The surface covered by the binder was made largely of loops and strands, with aromatic side chains set among acidic and basic ones. It belongs to 2-amino-4-hydroxy-6-hydroxymethyldihydropteridine pyrophosphokinase, a folate synthesis enzyme, here from Bacteroidota. The binder was a nanobody of 113 residues. All structures and binding effects described here were computed, and none was measured in a laboratory.

Target sequence: MNEIFILLGTNLGDRFAQLSLAKQYLRSQVGKIIKTSSVYETAAWGVEDQPAFLNQVIVLHSRLSPSECLKQTQQIEQQLGRVRIKKWGERAIDIDLLYFNDEIIDLPDLKIPHPHIGERKFTLIPLAEVAPEHLHPVYKKNSVYLLNICKDSLPVTKISSDEPYRHGLDQSKHV

Starting nanobody: QVQLQESGGGLVQAGGSLRLSCAASGNSVSNYEMGWYRQAPGKEREFVAAIRRLGRTYYADSVKGRFTISRDNAKNTVYLQMNSLKPEDTAVYYCASGGGAYWGQGTQVTVSS

Here is the predicted structure of the unmutated complex.
Amino acid sequence: MNEIFILLGTNLGDRFAQLSLAKQYLRSQVGKIIKTSSVYETAAWGVEDQPAFLNQVIVLHSRLSPSECLKQTQQIEQQLGRVRIKKWGERAIDIDLLYFNDEIIDLPDLKIPHPHIGERKFTLIPLAEVAPEHLHPVYKKNSVYLLNICKDSLPVTKISSDEPYRHGLDQSKHV
Amino acid sequence: QVQLQESGGGLVQAGGSLRLSCAASGNSVSNYEMGWYRQAPGKEREFVAAIRRLGRTYYADSVKGRFTISRDNAKNTVYLQMNSLKPEDTAVYYCASGGGAYWGQGTQVTVSS
Repeated sequence: MNEIFILLGTNLGDRFAQLSLAKQYLRSQVGKIIKTSSVYETAAWGVEDQPAFLNQVIVLHSRLSPSECLKQTQQIEQQLGRVRIKKWGERAIDIDLLYFNDEIIDLPDLKIPHPHIGERKFTLIPLAEVAPEHLHPVYKKNSVYLLNICKDSLPVTKISSDEPYRHGLDQSKHV
Repeated sequence: QVQLQESGGGLVQAGGSLRLSCAASGNSVSNYEMGWYRQAPGKEREFVAAIRRLGRTYYADSVKGRFTISRDNAKNTVYLQMNSLKPEDTAVYYCASGGGAYWGQGTQVTVSS
């Protein structure tokens, strides 16, 4: 069994429904979800420019290889939506592979650890929540340490972890 | 105040290459989604490419394999490298933030036969 760390991200449509559907597909196509972080919100470029982003980290156990995981996560992204022109489209959910066990993987289409983990608080905060002790295999530091030294100034706000509100959260009205 | 300024457009022969630049001020391009859109005469504006906050890139089917979006955080600039250009790529190209709420003024790209 491989331990896989995934960042989910979305900022269009019913954002909580997108996170829930992504987890549903990941359970069926990738593996068993072991841990789920709270949902975190970050501002977009100006409030009116785009809706605020939601991010969540999940930890899965899977028998899939790194390349098989990437293939499945890309298929799930496509199943859930596409990038479209502004007035007609919804944005796809992003499903980013952060860690795969303690492995270092450097393929043309797949970099693990994700090269930007140490740079972004919207990644580190939920990672530190669910896996505070997991070491970055290159930096040899855990996410709590990396968060403490991270210079990202973009505010990250923990949202209520009451996921049942997904049906009451209308993107056009509440975000 | 957020401002986006495109440059690098021009006239090029089919099969040629151009590199478009989008210089941003007022915010860091590395923290937000950025994209390129284009509009040919008499057509609706269409998506070309996007780069997400963690560096993921997306392309319209019509440009996959020929165009590359990238970002230079030190220069606060987003680029569109356009290779193997076709007359069908002729359009005004716009840099945009976050799905198109802020736009540059556009730069003309003309690809001749």

Residues are numbered sequentially along each chain, without an antibody numbering scheme. Every mutation was in the nanobody, and every mutant was made from and compared with the parent, meaning the best design up to that point.

The first mutant combined R52E in CDR2 with G100T in CDR3. R52 formed a salt bridge with the target's D94 while lying near its R91, and G100 had no stable partner. Predicted binding was weaker, and the mutant could not be placed reliably on the target. A glutamate facing D94 would turn attraction into repulsion, although G100T may have contributed.

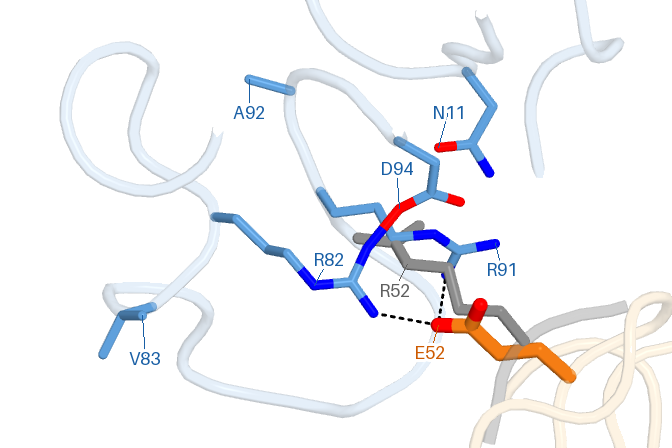
R52E near the target's R91 and D94, with the old side chain gray, the new one orange and target residues blue. Throughout, dashed lines are the polar contacts of just the one model drawn; the description keeps to bonds found in a majority of the models.

R53F changed a CDR2 arginine that hydrogen-bonded to the target's T42 and N55 and lay against its F53 and F122. The mutation was expected to hurt greatly, and no dependable binding arrangement emerged. Arginine can both stack on rings and donate hydrogen bonds. Phenylalanine can only do the former, which probably left the polar partners unsatisfied.

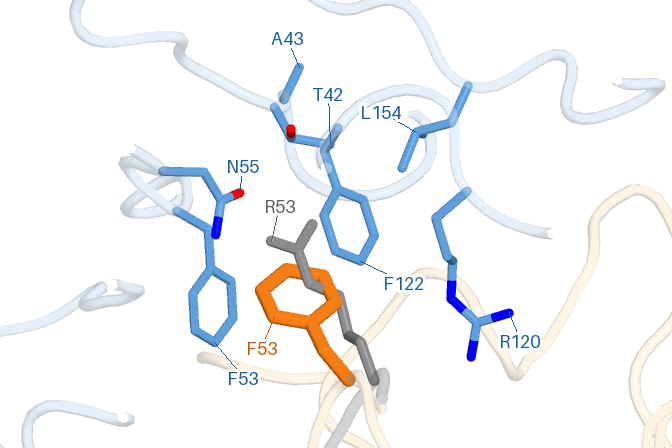
R53F among the target's T42, F53, N55 and F122.

Next, S28T in CDR1 was paired with A101S in CDR3. S28 only grazed the target's W45, and A101 had no lasting contact. Predicted binding was essentially unchanged. T28 found no steady partner, while S101 hydrogen-bonded to the target's D49. Such a bond may gain little when it merely replaces bonds to water.

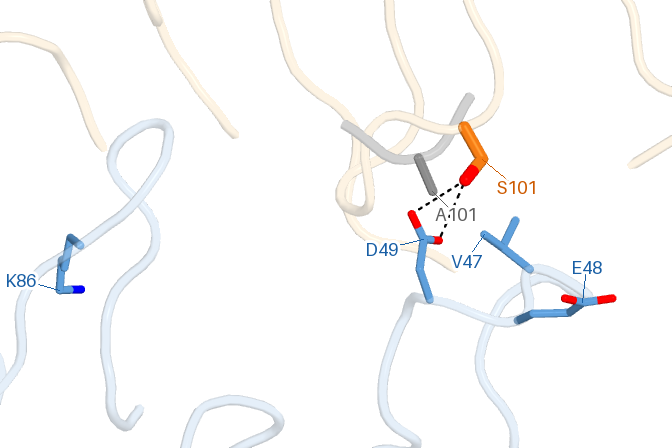
A101S beside the target's V47, E48 and D49.

L54K and Y102R each introduced a positive charge. L54, in CDR2, nestled against the target's D96, H114, H116, R120 and F122, and Y102, in CDR3, rested on its W45. The pair was expected to reduce affinity sharply, and the complex could not be modelled with confidence. Burying lysine near R120 could be costly, but so could losing the tyrosine ring.

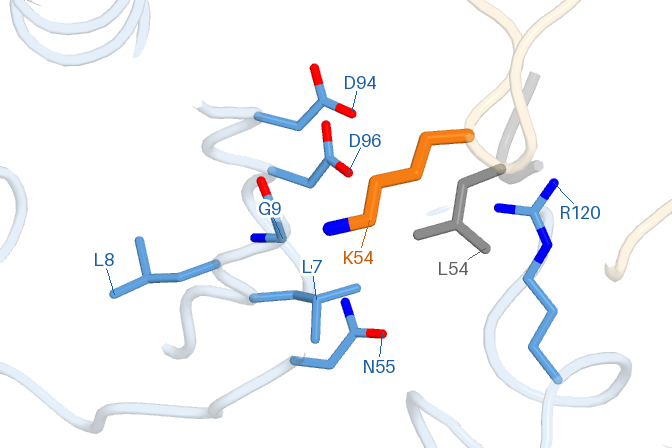
L54K with the target's L7, D94, D96 and R120.

R56L removed a CDR2 arginine that made salt bridges with the target's E77 and D96 and a hydrogen bond to its I95 backbone. Predicted affinity stayed about level. The nanobody shifted, with L56 settling against the target's H114 and the nanobody's R52 picking up E77. Its Y32 also gained contacts while its E33 and R53 lost some, so the rearrangement may have offset the missing charge.

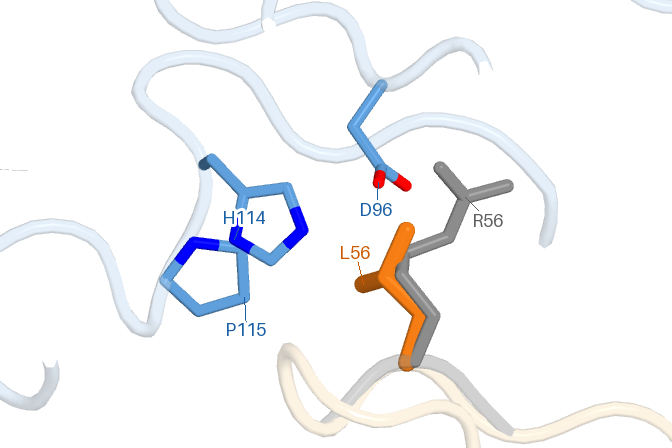
R56L near the target's D96, H114 and P115, with the old binder laid onto the new pose.

G100R put a long, charged side chain where the CDR3 glycine had made no steady contact. Predicted binding was stronger, and this mutant became the parent. R100 lay against the target's W88 and formed a salt bridge with its E90. Arginine probably suited the spot because it could cover an aromatic ring and pair with an acid at once.

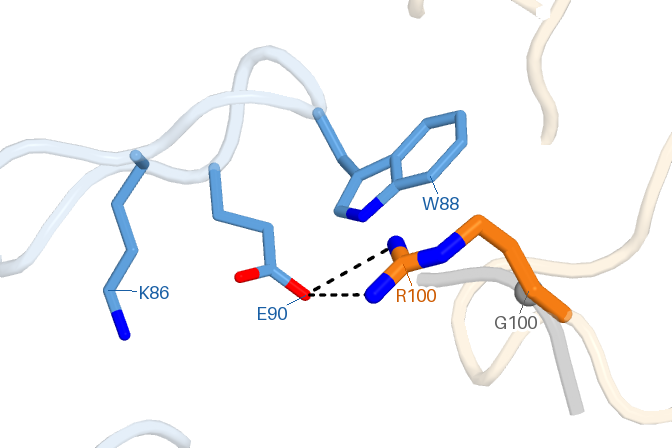
G100R with the target's K86, W88 and E90.

The next mutant carried N27I and R100V. N27, in CDR1, touched the target's W45, and R100 held its W88 and E90. Together the mutations were expected to hurt. I27 met the target's V47, but V100 made no lasting contact, and the nanobody's A101 lost its contact with the target's D49. Giving up the arginine's interactions was the likeliest cause, though N27I was not tested alone.

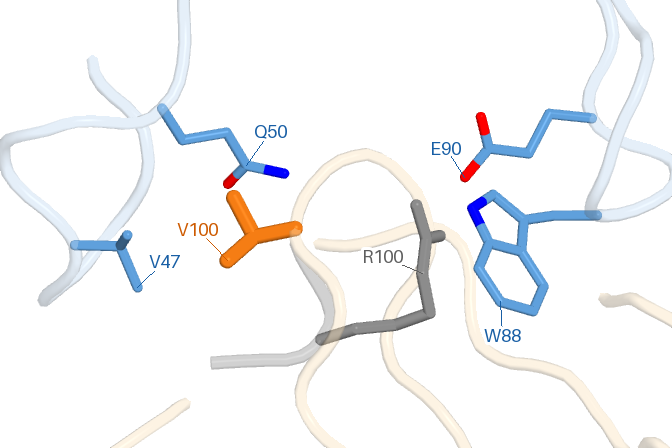
R100V with the target's V47, Q50, W88 and E90.

L54I and Y58T both altered CDR2. In this parent, L54 touched the target's L7, D96, H114, R120 and F122, while Y58 leaned on its R91 and hydrogen-bonded to its D94. The pair was expected to make little difference. I54 kept only H114, and T58 hydrogen-bonded to R91. The contacts do not explain why so much lost packing was tolerated.

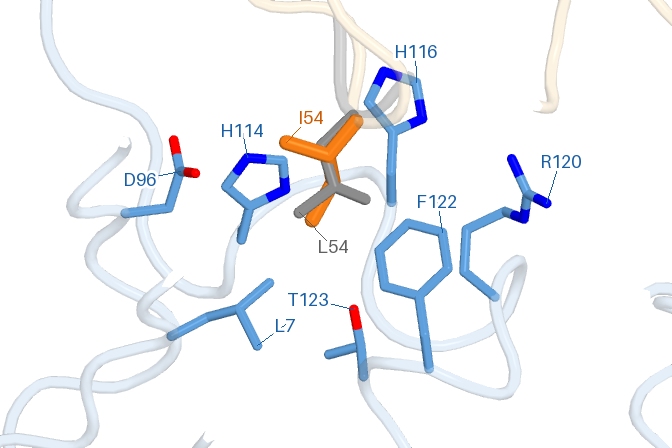
L54I among the target's L7, D96, H114, R120 and F122.

N27I was then combined with R53Y, replacing the asparagine on the target's W45 and the arginine bonded to its T42 and N55. Predicted binding was far weaker, with no trustworthy placement of the nanobody. The result resembled R53F, suggesting that a hydroxyl on the ring could not stand in for arginine's guanidinium group, although N27I may have shared the blame.

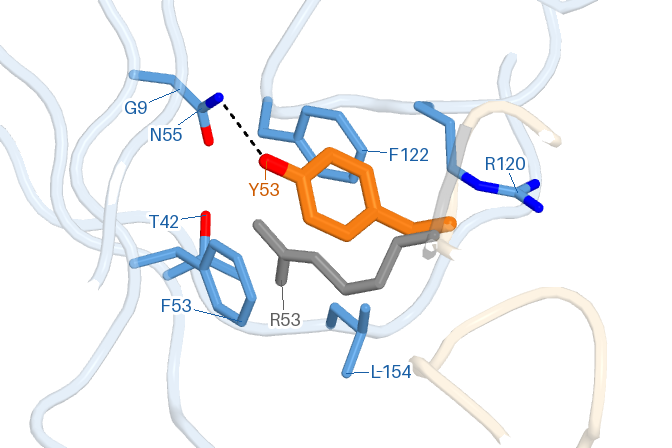
R53Y with the target's T42, F53, N55 and F122.

Y32V and L54V shortened two side chains. Y32, in CDR1, hydrogen-bonded to the backbone of the target's W45, and L54 occupied the hollow by its H114 and F122. A large reduction in affinity was expected, and the binding geometry was left uncertain. Valine might have been too small at either site. Since I54 had been tolerated, branching next to the backbone was unlikely to be the whole explanation.

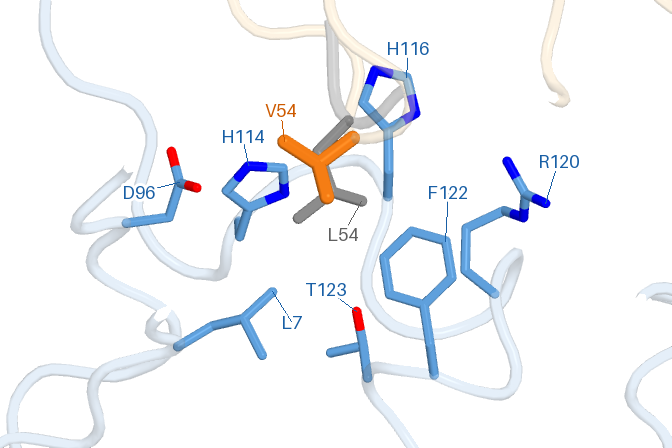
L54V with the target's L7, H114, H116 and F122.

Y32F removed the hydroxyl from that same tyrosine, and was accompanied by S97R at a CDR3 position with no stable contact in this parent. Predicted binding hardly moved. F32 rested on the target's W45 in place of the backbone hydrogen bond, and R97 only brushed W45. The ring at position 32 may therefore have mattered more than its hydroxyl.

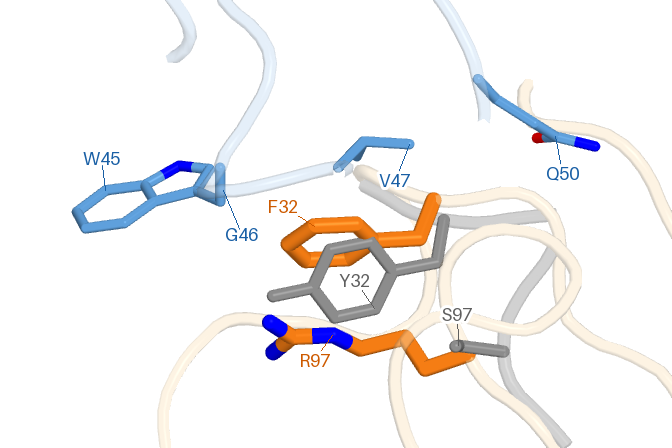
Y32F and S97R near the target's W45, V47 and Q50.

N31S and Y58N came next. N31, in CDR1, hydrogen-bonded to the target's R120, and Y58 engaged its R91 and D94. The combination was expected neither to help nor to hurt. S31 skimmed the target's R120 and L154, and N58 skimmed its G89 and R91. New salt bridges, from the nanobody's E33 and R52 to the target's R91 and E77 respectively, may have compensated.

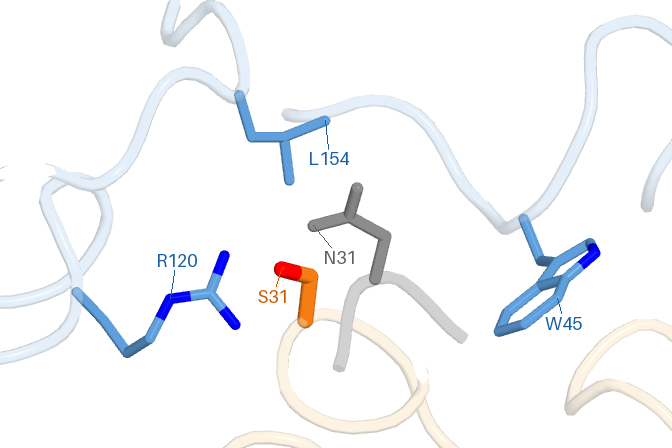
N31S beside the target's W45, R120 and L154.

Another mutant joined L54N to A101K. L54 sat in its hollow by the target's H114 and F122, and A101 touched its D49. Predicted binding was much weaker, and no convincing complex was obtained. As with lysine, a polar group at position 54 may have been hard to bury, but the effect of A101K could not be separated out.

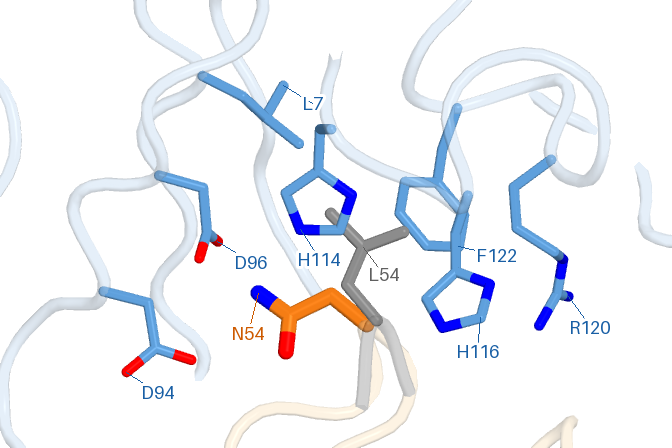
L54N near the target's D96, H114 and F122, with the mutant laid onto the earlier design's pose.

R52N and R53H replaced neighboring arginines, one paired with the target's D94 and the other bonded to its T42 and N55. The mutations were expected to hurt severely, and the nanobody had no well-defined position on the target. Both replacements were shorter and largely uncharged, so they probably could not sustain those interactions.

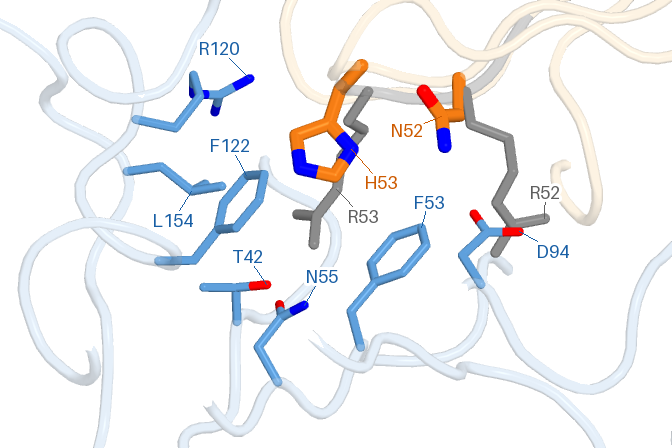
R52N and R53H near the target's T42, N55 and D94, with the mutant laid onto the earlier design's pose.

N31T was tried with G98A. N31 hydrogen-bonded to the target's R120, and G98, in CDR3, lightly touched its Q50. Predicted binding was weaker. T31 lay against the target's L154, and A98 still only grazed Q50. The nanobody's R53 lost its bond to the target's N55 and came close to the like-charged R120. That disturbance may have mattered more than the bond lost at position 31, which S31 had also lacked.

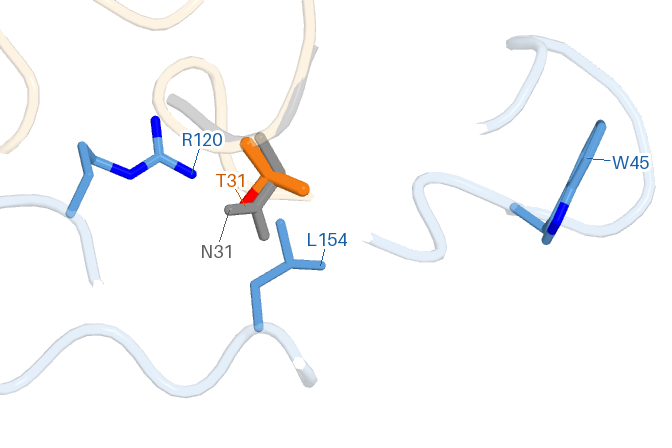
N31T beside the target's W45, R120 and L154.

G98A was then made alone, adding a methyl group to the glycine at the edge of the target's Q50. No appreciable change in affinity was predicted. A98 made only a glancing contact with the target's D49. This pointed to N31T, alone or in combination, as the source of the preceding loss.

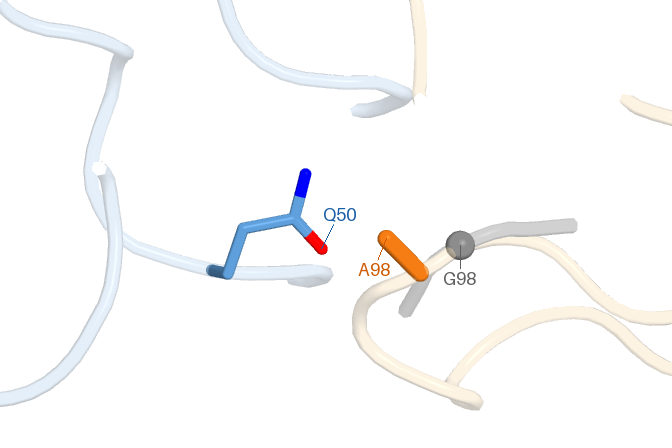
G98A next to the target's Q50.

S28I was combined with Y58N. S28 had no steady partner in this parent, while Y58 touched the target's R91 and bonded to its D94. The pair was expected to enhance affinity, and the mutant became the parent. The nanobody shifted, bringing its I28 and V2 against the target's V47, while N58 hydrogen-bonded to the target's R91. The nanobody's R52 gained a salt bridge to the target's E77, though its N27 and R53 let go of the target's W45 and T42, respectively. Hydrophobic packing on V47 was a plausible benefit, but neither mutation was tested alone.

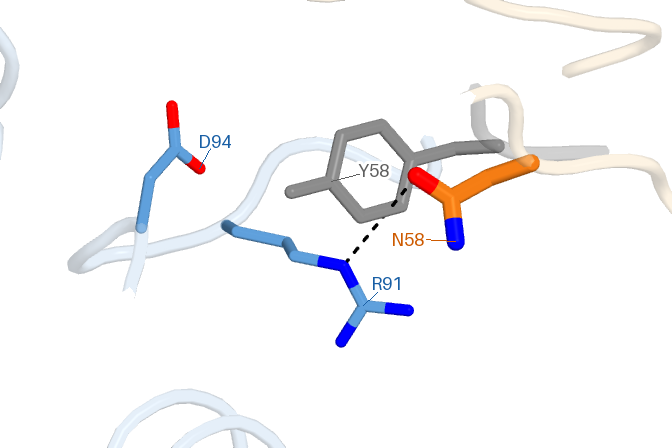
Y58N with the target's R91 and D94.

R100I and A101G altered adjacent CDR3 residues. R100 contacted the target's W88 and E90, and A101 its D49 and Q50. Predicted binding was weaker. I100 touched the target's Q50 instead, G101 had no lasting contact, and the nanobody's Y32, E44 and N58 lost polar interactions. As with valine, an uncharged side chain could not pair with E90, though removing the alanine methyl may also have counted.

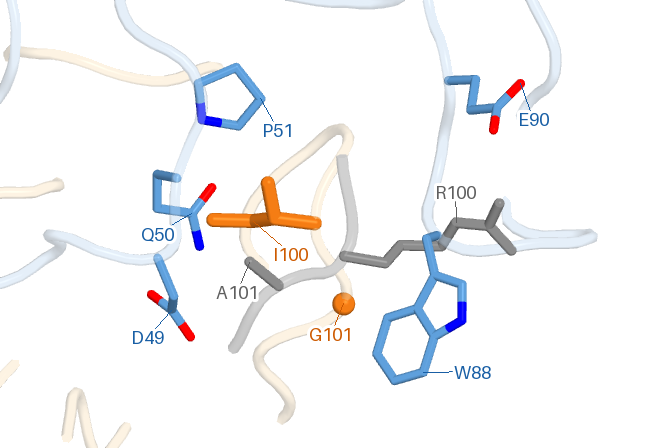
R100I and A101G with the target's D49, Q50, W88 and E90.

The best design overall carried S28I, Y58N and G100R. Its predicted binding was far stronger than that of the starting nanobody, with moderate confidence in the modelled interface.

Final nanobody: QVQLQESGGGLVQAGGSLRLSCAASGNIVSNYEMGWYRQAPGKEREFVAAIRRLGRTNYADSVKGRFTISRDNAKNTVYLQMNSLKPEDTAVYYCASGGRAYWGQGTQVTVSS

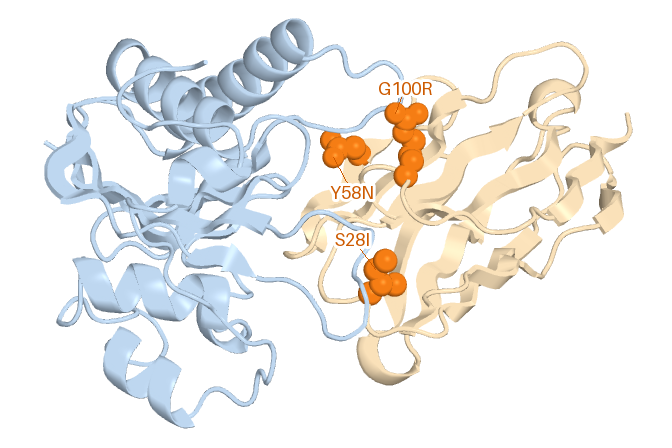
The whole final complex, with the target pale blue, the binder pale orange and the side chains that differ from the start as orange spheres.

Taken together, the predictions favored a nanobody anchored by CDR2, with arginine at position 53 against the target's N55, F53 and F122, and a leucine-sized hydrophobic residue at 54 by its H114. Arginine at 52 suited the target's acidic D94 and E77, although it was never replaced alone. The clearest gain came from arginine at 100, spanning the target's W88 and E90.

In CDR1, the predictions favored an aromatic ring at 32 and, more tentatively, isoleucine at 28 against the target's V47. Position 58 accepted smaller polar residues near the target's R91, and position 56 tolerated leucine despite losing its salt bridges. The predictions argued most directly against a ring at 53. From paired mutations, they also cautioned against losing the positive charge at 52 or 100, placing polar residues or valine at 54, and putting threonine at 31 or valine at 32.